The binder covers an exposed strand and the flanking helices of an SGNH hydrolase-type esterase domain-containing protein from Actinomycetes. This surface is largely nonpolar, with charged residues around its rim.

Target sequence: MEGHRALIKRARARGVKVAGATLLPYRGSQYFRARGERVRDALNDWIRTSGAYGAVVDFDKIMADPADSDQINPAYDSGDKLHPGDAGYRVMAKAVNPRILG

Starting binder, a 76-residue minibinder: MFFSREELERELRRAKSPMVLIYVTIDDPGQEEFAREFARFLAEEQGYEYLGTLVLPNPEDPDLLTFIFVFRRKRR

A model of the two together, with the target as the first chain:
Amino acid sequence: MEGHRALIKRARARGVKVAGATLLPYRGSQYFRARGERVRDALNDWIRTSGAYGAVVDFDKIMADPADSDQINPAYDSGDKLHPGDAGYRVMAKAVNPRILG
Amino acid sequence: MFFSREELERELRRAKSPMVLIYVTIDDPGQEEFAREFARFLAEEQGYEYLGTLVLPNPEDPDLLTFIFVFRRKRR
């Protein structure tokens, strides 16, 4: 944790814009594990609330299926419930716009 | 293109340009594809110049990797 925080601090001290993105939902994928989901929830909370980043991009929320927030929205899914399809990547890319970076 | 930690630190020491770092943490085996596709779409959609990616292990879970995508914003 200290290595990541230190690097972020040094970058921001030089005026470099730093964004942190929340982790995408992945329930239903072949890699889903309960421990991994607990870790994802904890990391997403930290990313949203820590103040370490200059901006937060909430991929977790943006990419979530409205019917089950722990799964990727089928419209954004490549088919494996893990990797975004083209529409998913485009939405993620649009979310990282200059306006939110300041 | 993948940076080492040292290469990124060197770029930061020299950075007088409008650099942008984007931290993305993902689980496991699609990370090379994710890195390529996300960088491609970000460059395409926002017009950023992609400089490289540093990959670090996540301190909370060794099965997670944190990608630091490094871009240069276009100047006005």
């Amino acid at each position: 944790m200290e290595g990541h925080r230190a690097l972020i601090k040094r970058a921001r001290a030089r005026g470099v814009k730093v964004a942190g993105a929340t982790l995408l939902p992945y329930r239903g994928s072949q890699y889903f594990r309960a421990r991994g989901e607990r870790v994802r929830d904890a990391l997403n909370d930290w990313i949203r609330t820590s103040g370490a980043y200059g901006a937060v991009v909430d991929f977790d929320k943006i990419m979530a299926d409205p019917a089950d927030s722990d799964q990727i929205n089928p419209a954004y899914d490549s088919g494996d419930k893990l990797h975004p399809g083209d529409a998913g990547y485009r939405v993620m890319a649009k979310a990282v716009n200059p306006r939110i970076l300041g | 293109m993948f940076f080492s930690r040292e290469e990124l630190e060197r770029e930061l020491r020299r950075a007088k340009s409008p650099m942008v770092l984007i931290y993305v943490t993902i689980d496991d085996p699609g990370q090379e594809e994710f890195a390529r596709e996300f960088a491609r779409f970000l460059a395409e959609e926002q017009g950023y110049e992609y400089l490289g990616t540093l990959v670090l292990p996540n301190p909370e879970d060794p099965d997670l990797l944190t990608f630091i995508f490094v871009f240069r914003r276009k100047r006005r």

The binder's first strand pairs with target K17, A19 and A21. Its first helix lies against target L7 to R14, its second follows target D86 to V96, and a loop reaches toward target M1 and L43. All structures here are computed, and every effect on binding is a prediction drawn from them, not a measurement. Each trial modifies the current lead, initially the starting binder.

## Trial 1

The substitutions are N58->Y and D61->W. Binder N58 grazes target L43, and D61 forms a salt bridge with target R35. For this variant, predicted affinity holds steady, and the lead is unchanged.

Y58 lies against target M1, H4 and L43, and W61 against target V39 and L43. The added nonpolar contact may only offset the lost salt bridge.

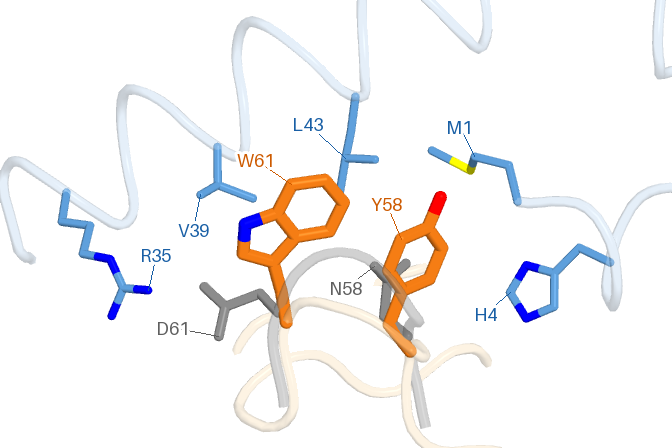
D61->W and N58->Y near target M1, H4, R35, V39 and L43, with old side chains gray, new ones orange and target residues blue. In every panel, a dashed line is a polar contact in that particular model; the text counts only contacts that most of the models share.

## Trial 2

Y23->F alters a strand residue that rests on target I8, V18 and Y53 and pairs with the backbone of target A19 and A21. On this prediction, it would leave binding about the same, so it is not kept.

F23 retains these contacts, suggesting that the hydroxyl is dispensable. Binder D28 gains a hydrogen bond to target H83, without evident benefit.

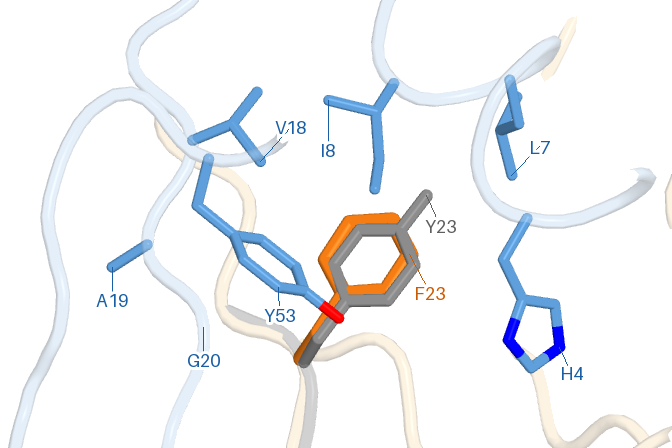
Y23->F among target I8, V18, A19 and Y53.

## Trial 3

Y23->F returns with L12->I and P59->E. Binder L12 contacts target A11, V16 and the R14 backbone, Y23 sits as before, and P59 touches target M1. The variant gives a predicted affinity gain and becomes the current lead.

I12 meets target A11 and R14, F23 keeps the tyrosine's contacts, and E59 only brushes target M1 to G3. Since Y23->F alone is neutral, the gain probably involves one or both of the others, though the contacts offer no clear reason.

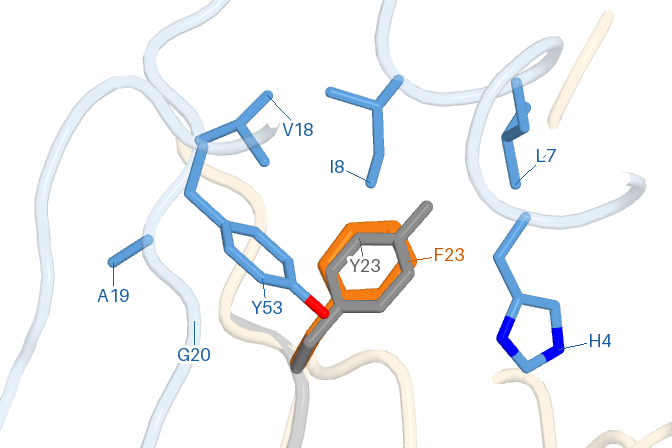
Y23->F beside target H4, I8, V18 and Y53.

## Trial 4

One change is made to the binder, F41->R, replacing a ring that lies across target D86, Y89 and R90. The predicted outcome for binding is essentially no change, and F41 stays.

R41 forms a salt bridge with target D86, hydrogen-bonds to its backbone and still touches target Y89. Charge pairing can apparently stand in for some of the ring's contact.

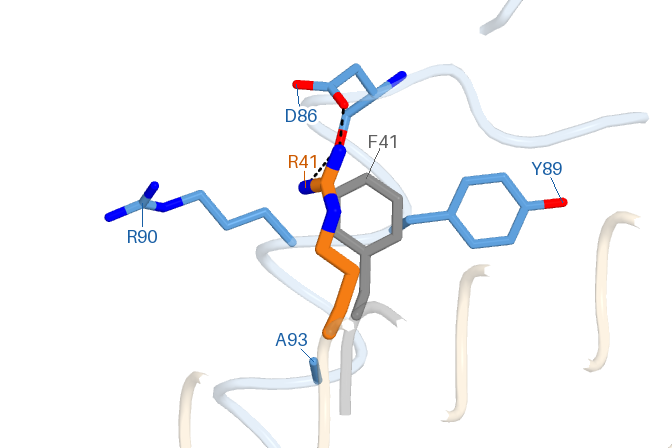
F41->R beside target D86, Y89, R90 and A93.

## Trial 5

This trial pairs L64->F with T66->D. Binder L64 skims target V39 and L43, while T66 rests against target H4. Per the model, binding moves upward relative to the current lead, and both substitutions are carried forward.

F64 settles against target L23, G36 and V39, where glycine's lack of a side chain plausibly leaves room for a ring. D66 adds a hydrogen bond to target H4. Either could account for the gain.

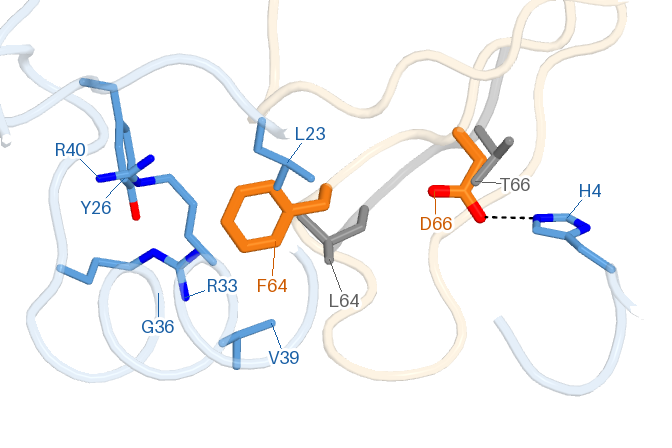
L64->F and T66->D near target H4, L23, G36 and V39.

## Trial 6

The substitutions are M19->F, D28->L and F41->Y. Binder M19 touches target V16 and pairs with the K17 backbone, D28 lies against target Y31, and F41 covers target D86, Y89 and R90. For this variant, predicted affinity declines, and it is set aside.

F19 and Y41 preserve the old contacts, and Y41 adds a hydrogen bond to target D86. L28 moves to target L82, while binder V24 and D27 lose target F59 and Y26. Disturbance around position 28 may be the cost, but nothing isolates it.

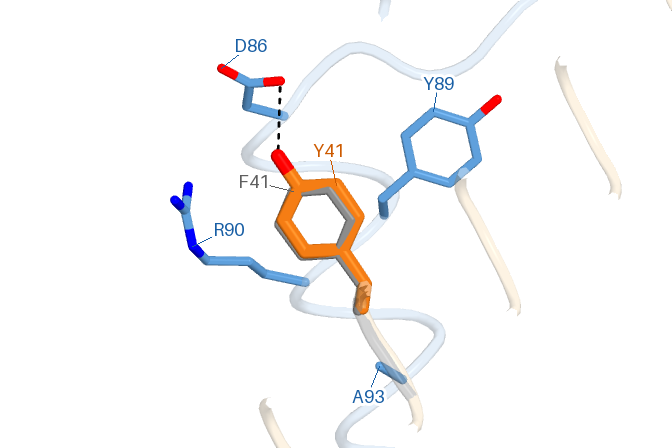
F41->Y next to target D86, Y89, R90 and A93.

## Trial 7

E9->G, F38->I and N58->M come together. Binder E9 pairs with the charge of target R10, F38 sits among target F59, Y89 and M92, and N58 grazes target L43. On this prediction, binding would be much weaker, and none is kept.

G9 makes no lasting contact, I38 no longer reaches target Y89, and M58 touches target L43. Glycine tends to destabilize helices, and isoleucine likely underfills the space left by the ring, so both may contribute.

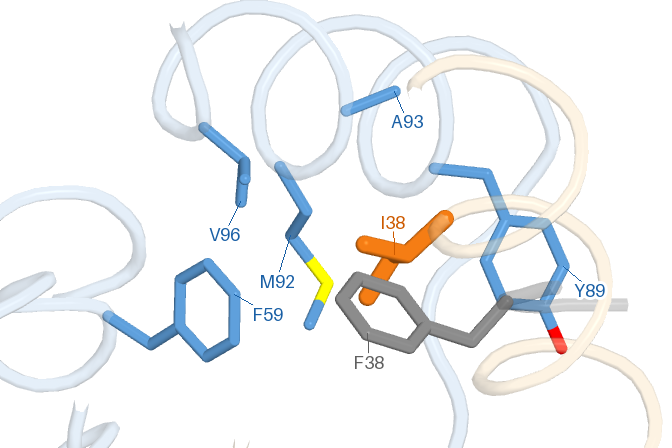
F38->I among target F59, Y89, M92, A93 and V96.

## Trial 8

This trial makes R13->E and F34->M. Binder R13 has a backbone hydrogen bond to target R14, and F34 rests on target Y89 and M92. The variant gives a predicted affinity loss, so the lead stands.

E13 keeps its hydrogen bond and adds a salt bridge to target R14. M34 touches target H83 and Y89 but leaves M92. The new charge pair may not make up for losing a ring on this nonpolar patch.

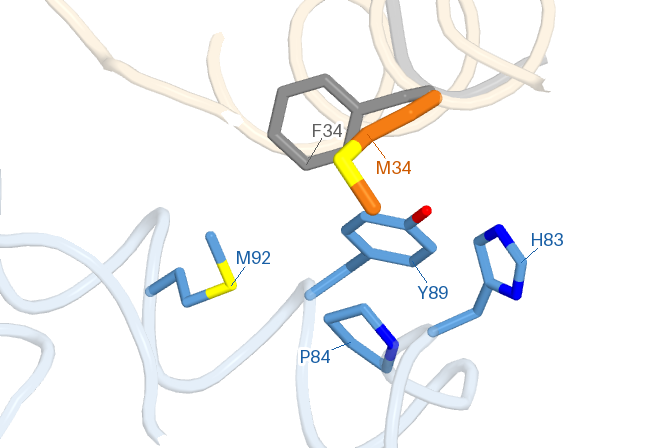
F34->M near target H83, P84, Y89 and M92.

## Trial 9

The binder receives L21->V, F34->Y, Y48->L and E59->V. L21 contacts target V16 and V18, F34 target Y89 and M92, and Y48 target L101, while E59 hydrogen-bonds to the backbone of target M1 and G3. The predicted outcome for binding is a decline, and the variant is dropped.

V21 keeps the strand pairing but loses target V18. Y34 trades target M92 for P84, L48 still touches target L101, and V59 meets target M1 without the hydrogen bonds. Several small losses may add up.

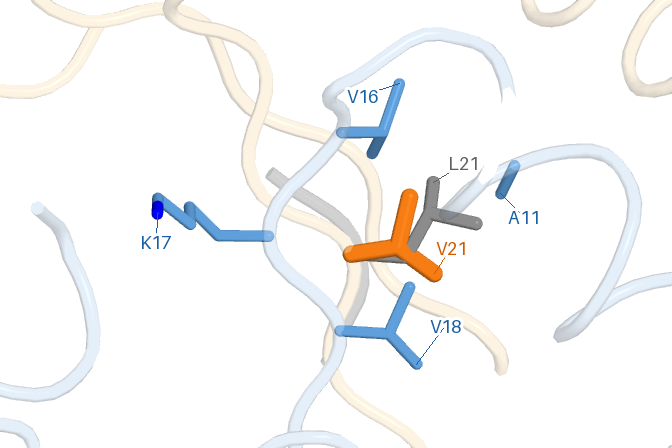
L21->V beside target A11, V16, K17 and V18.

## Trial 10

The substitutions are E9->D, M19->K, L21->D and I68->K. Binder E9 pairs with target R10, M19 and L21 lie along target V16 to A19, and I68 brushes target H4 and L7. Per the model, binding moves sharply downward, and the current lead remains.

The binder shifts. D9 keeps the salt bridge and K68 hydrogen-bonds to target H4, but K19 and D21 lose their backbone pairing. Binder V20, I22 and F23 also lose nonpolar contacts. Charges beside the target's valines are costly to strip of water, which probably unseats the strand.

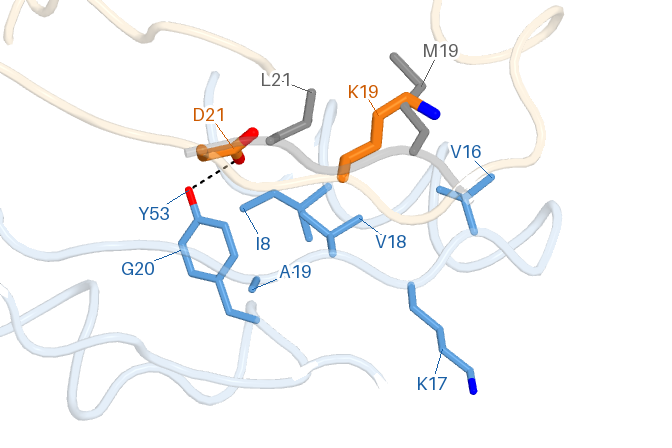
L21->D and M19->K near target V16, K17, V18 and A19, with the old binder laid onto the new pose.

## Trial 11

This trial combines E9->Y, E33->P, F41->W and E59->Y. Binder E9 pairs with target R10, E33 skims target Y89, F41 covers target D86, Y89 and R90, and E59 bonds to the backbone of target M1 and G3. For this variant, predicted affinity declines steeply, and nothing is carried forward.

The binder cannot be placed reliably, so contacts cannot explain the result. Proline may disrupt the second helix, or the larger rings may fit poorly.

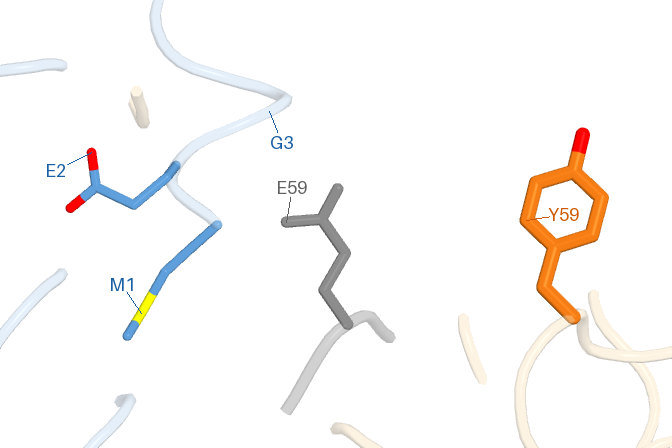
E59->Y near target M1, E2 and G3, with the variant laid onto the earlier design's pose.

## Trial 12

The substitutions are E33->Y and E37->T. Binder E33 skims target Y89, and E37 touches it while sitting near the like charge of target D86. On this prediction, binding would be little different, and the lead stays.

Y33 remains peripheral, and T37 keeps target Y89 without the repulsion. Any relief may be offset elsewhere, as binder D27 and D61 lose salt bridges to target R33.

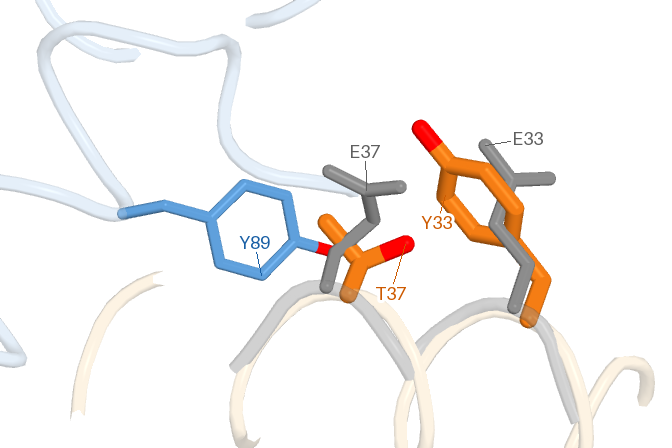
E37->T and E33->Y beside target Y89.

## Trial 13

L8->M is paired with L21->D. Binder L8 grazes target L7, while L21 touches target V16 and V18 and pairs with the backbone of target K17 and A19. The variant gives a predicted affinity loss and is not kept.

M8 rests on target L7. D21 hydrogen-bonds to target H4 and pairs with target A19 and A21, formerly the partners of binder F23, so the strand seems to slip by two residues. As in trial 10, binder V20, I22 and F23 lose contacts, which suggests that aspartate is poorly suited to leucine's site.

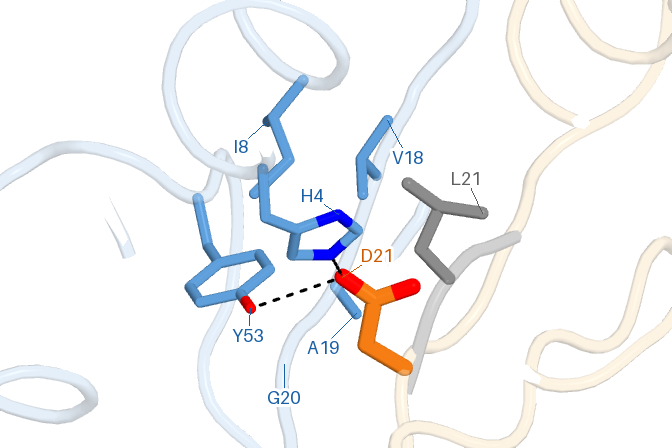
L21->D near target H4, V18, A19 and Y53, with the old binder laid onto the new pose.

## Trial 14

One change is made to the binder, V20->I, at a strand position touching target L101. The predicted outcome for binding is an improvement, and the variant becomes the current lead.

I20 also touches target L101, and binder Y48 gains a hydrogen bond to the backbone of target V96. Isoleucine keeps the branched shape that suits a strand, and its extra carbon probably fills the space better.

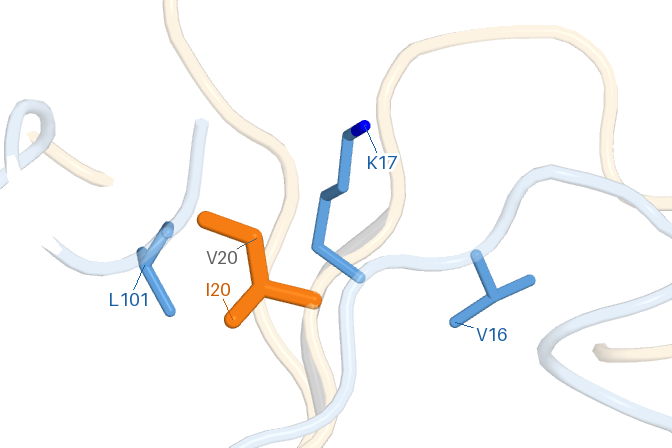
V20->I near target V16, K17 and L101.

## Trial 15

The substitutions are P18->G, E37->R, L42->V and K74->R. Binder P18 and K74 have no lasting target contact, E37 touches target Y89 near the acidic D86, and L42 meets target A93 and V96. Per the model, binding moves upward, and all four enter the lead.

R37 turns repulsion into a salt bridge with target D86 and keeps target Y89. V42 retains the leucine's partners, while G18 and R74 stay clear of the target. The charge reversal is the likeliest explanation, though it is not tested alone.

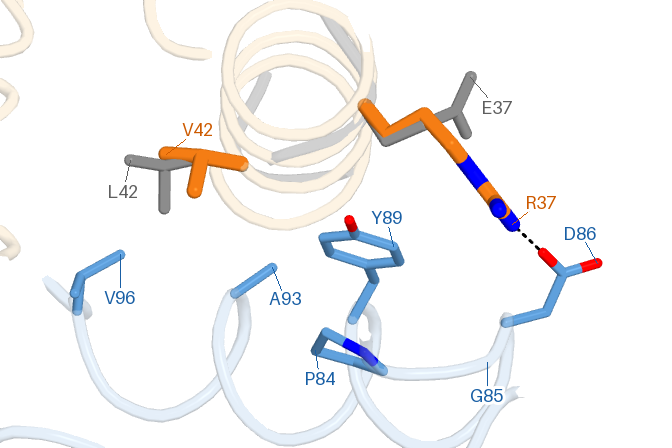
L42->V and E37->R near target D86, Y89, A93 and V96.

## Trial 16

This trial makes I26->R and L56->V. Binder I26 has no consistent target contact, and L56 just reaches target H4. For this variant, predicted affinity holds steady, leaving the lead unchanged.

R26 hydrogen-bonds to the backbone of target L82, and V56 still grazes target H4. The new bond may be balanced by losses, including binder V24 against target F59 and binder F64 against target Y26.

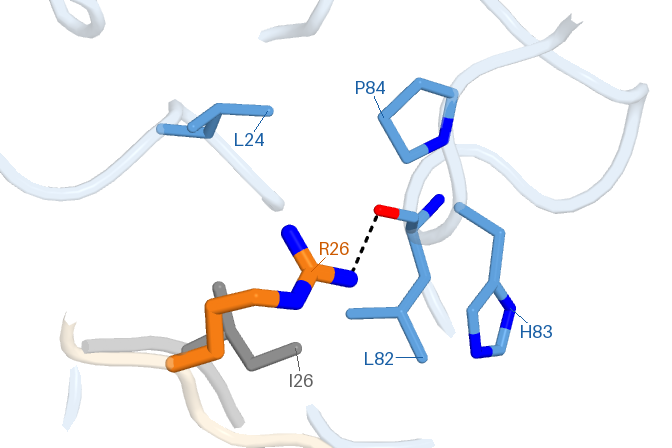
I26->R beside target L24, L82, H83 and P84.

## Trial 17

The substitutions are E9->M and F41->M. Binder E9 forms a salt bridge with target R10, and F41 covers target D86, Y89 and R90. On this prediction, binding would be about the same, and neither is kept.

M9 lies along target L7 and R10, and M41 along target Y89, R90 and A93. Flexible nonpolar chains appear adequate at both sites, so losing the E9 salt bridge is unlikely by itself to explain trials 7 and 11.

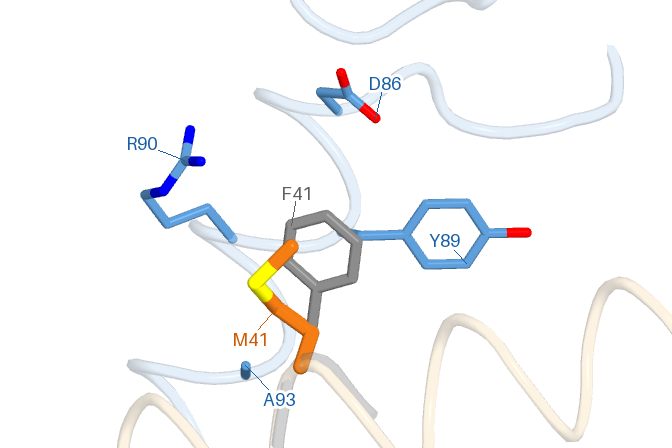
F41->M against target D86, Y89, R90 and A93.

## The best design

The best design comes from trial 15 and is predicted to bind far better than the start. It carries L12->I, P18->G, V20->I, Y23->F, E37->R, L42->V, P59->E, L64->F, T66->D and K74->R.

Final sequence: MFFSREELEREIRRAKSGMILIFVTIDDPGQEEFARRFARFVAEEQGYEYLGTLVLPNEEDPDFLDFIFVFRRRRR

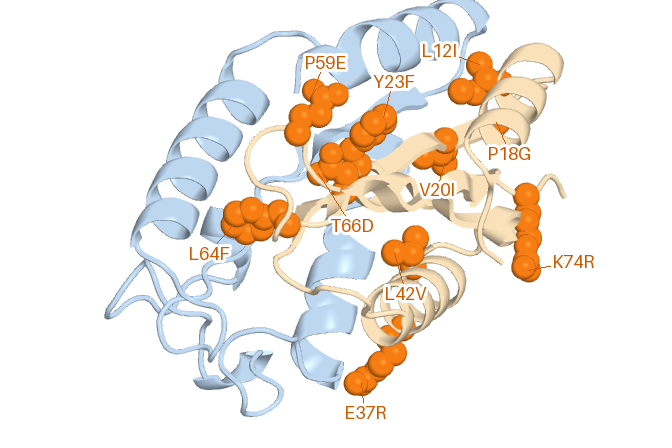
The whole final complex, with the target pale blue, the binder pale orange and side chains that differ from the start as orange spheres.

## What this target wants

The predictions favor a nonpolar strand at binder positions 19 to 23, paired with target K17, A19 and A21. It does best with isoleucine at 20 against target L101, leucine at 21 against target V16 and V18, and either phenylalanine or tyrosine at 23. On the second helix, they favor phenylalanine at binder 34 and 38, over target Y89 and M92. Binder 41 is more tolerant, accepting arginine or methionine.

Around this core, the favored design places binder R37 by target D86, F64 over target G36 and V39, D66 by target H4, and E59 by the backbone of target M1 and G3. Each arrives with other substitutions, so its individual value is uncertain.

With the same caveat, the predictions disfavor charges at binder 19 and 21, replacing F34 or F38, and glycine or proline within the helices. A new salt bridge or hydrogen bond at the rim often brings no predicted gain when other contacts are given up for it.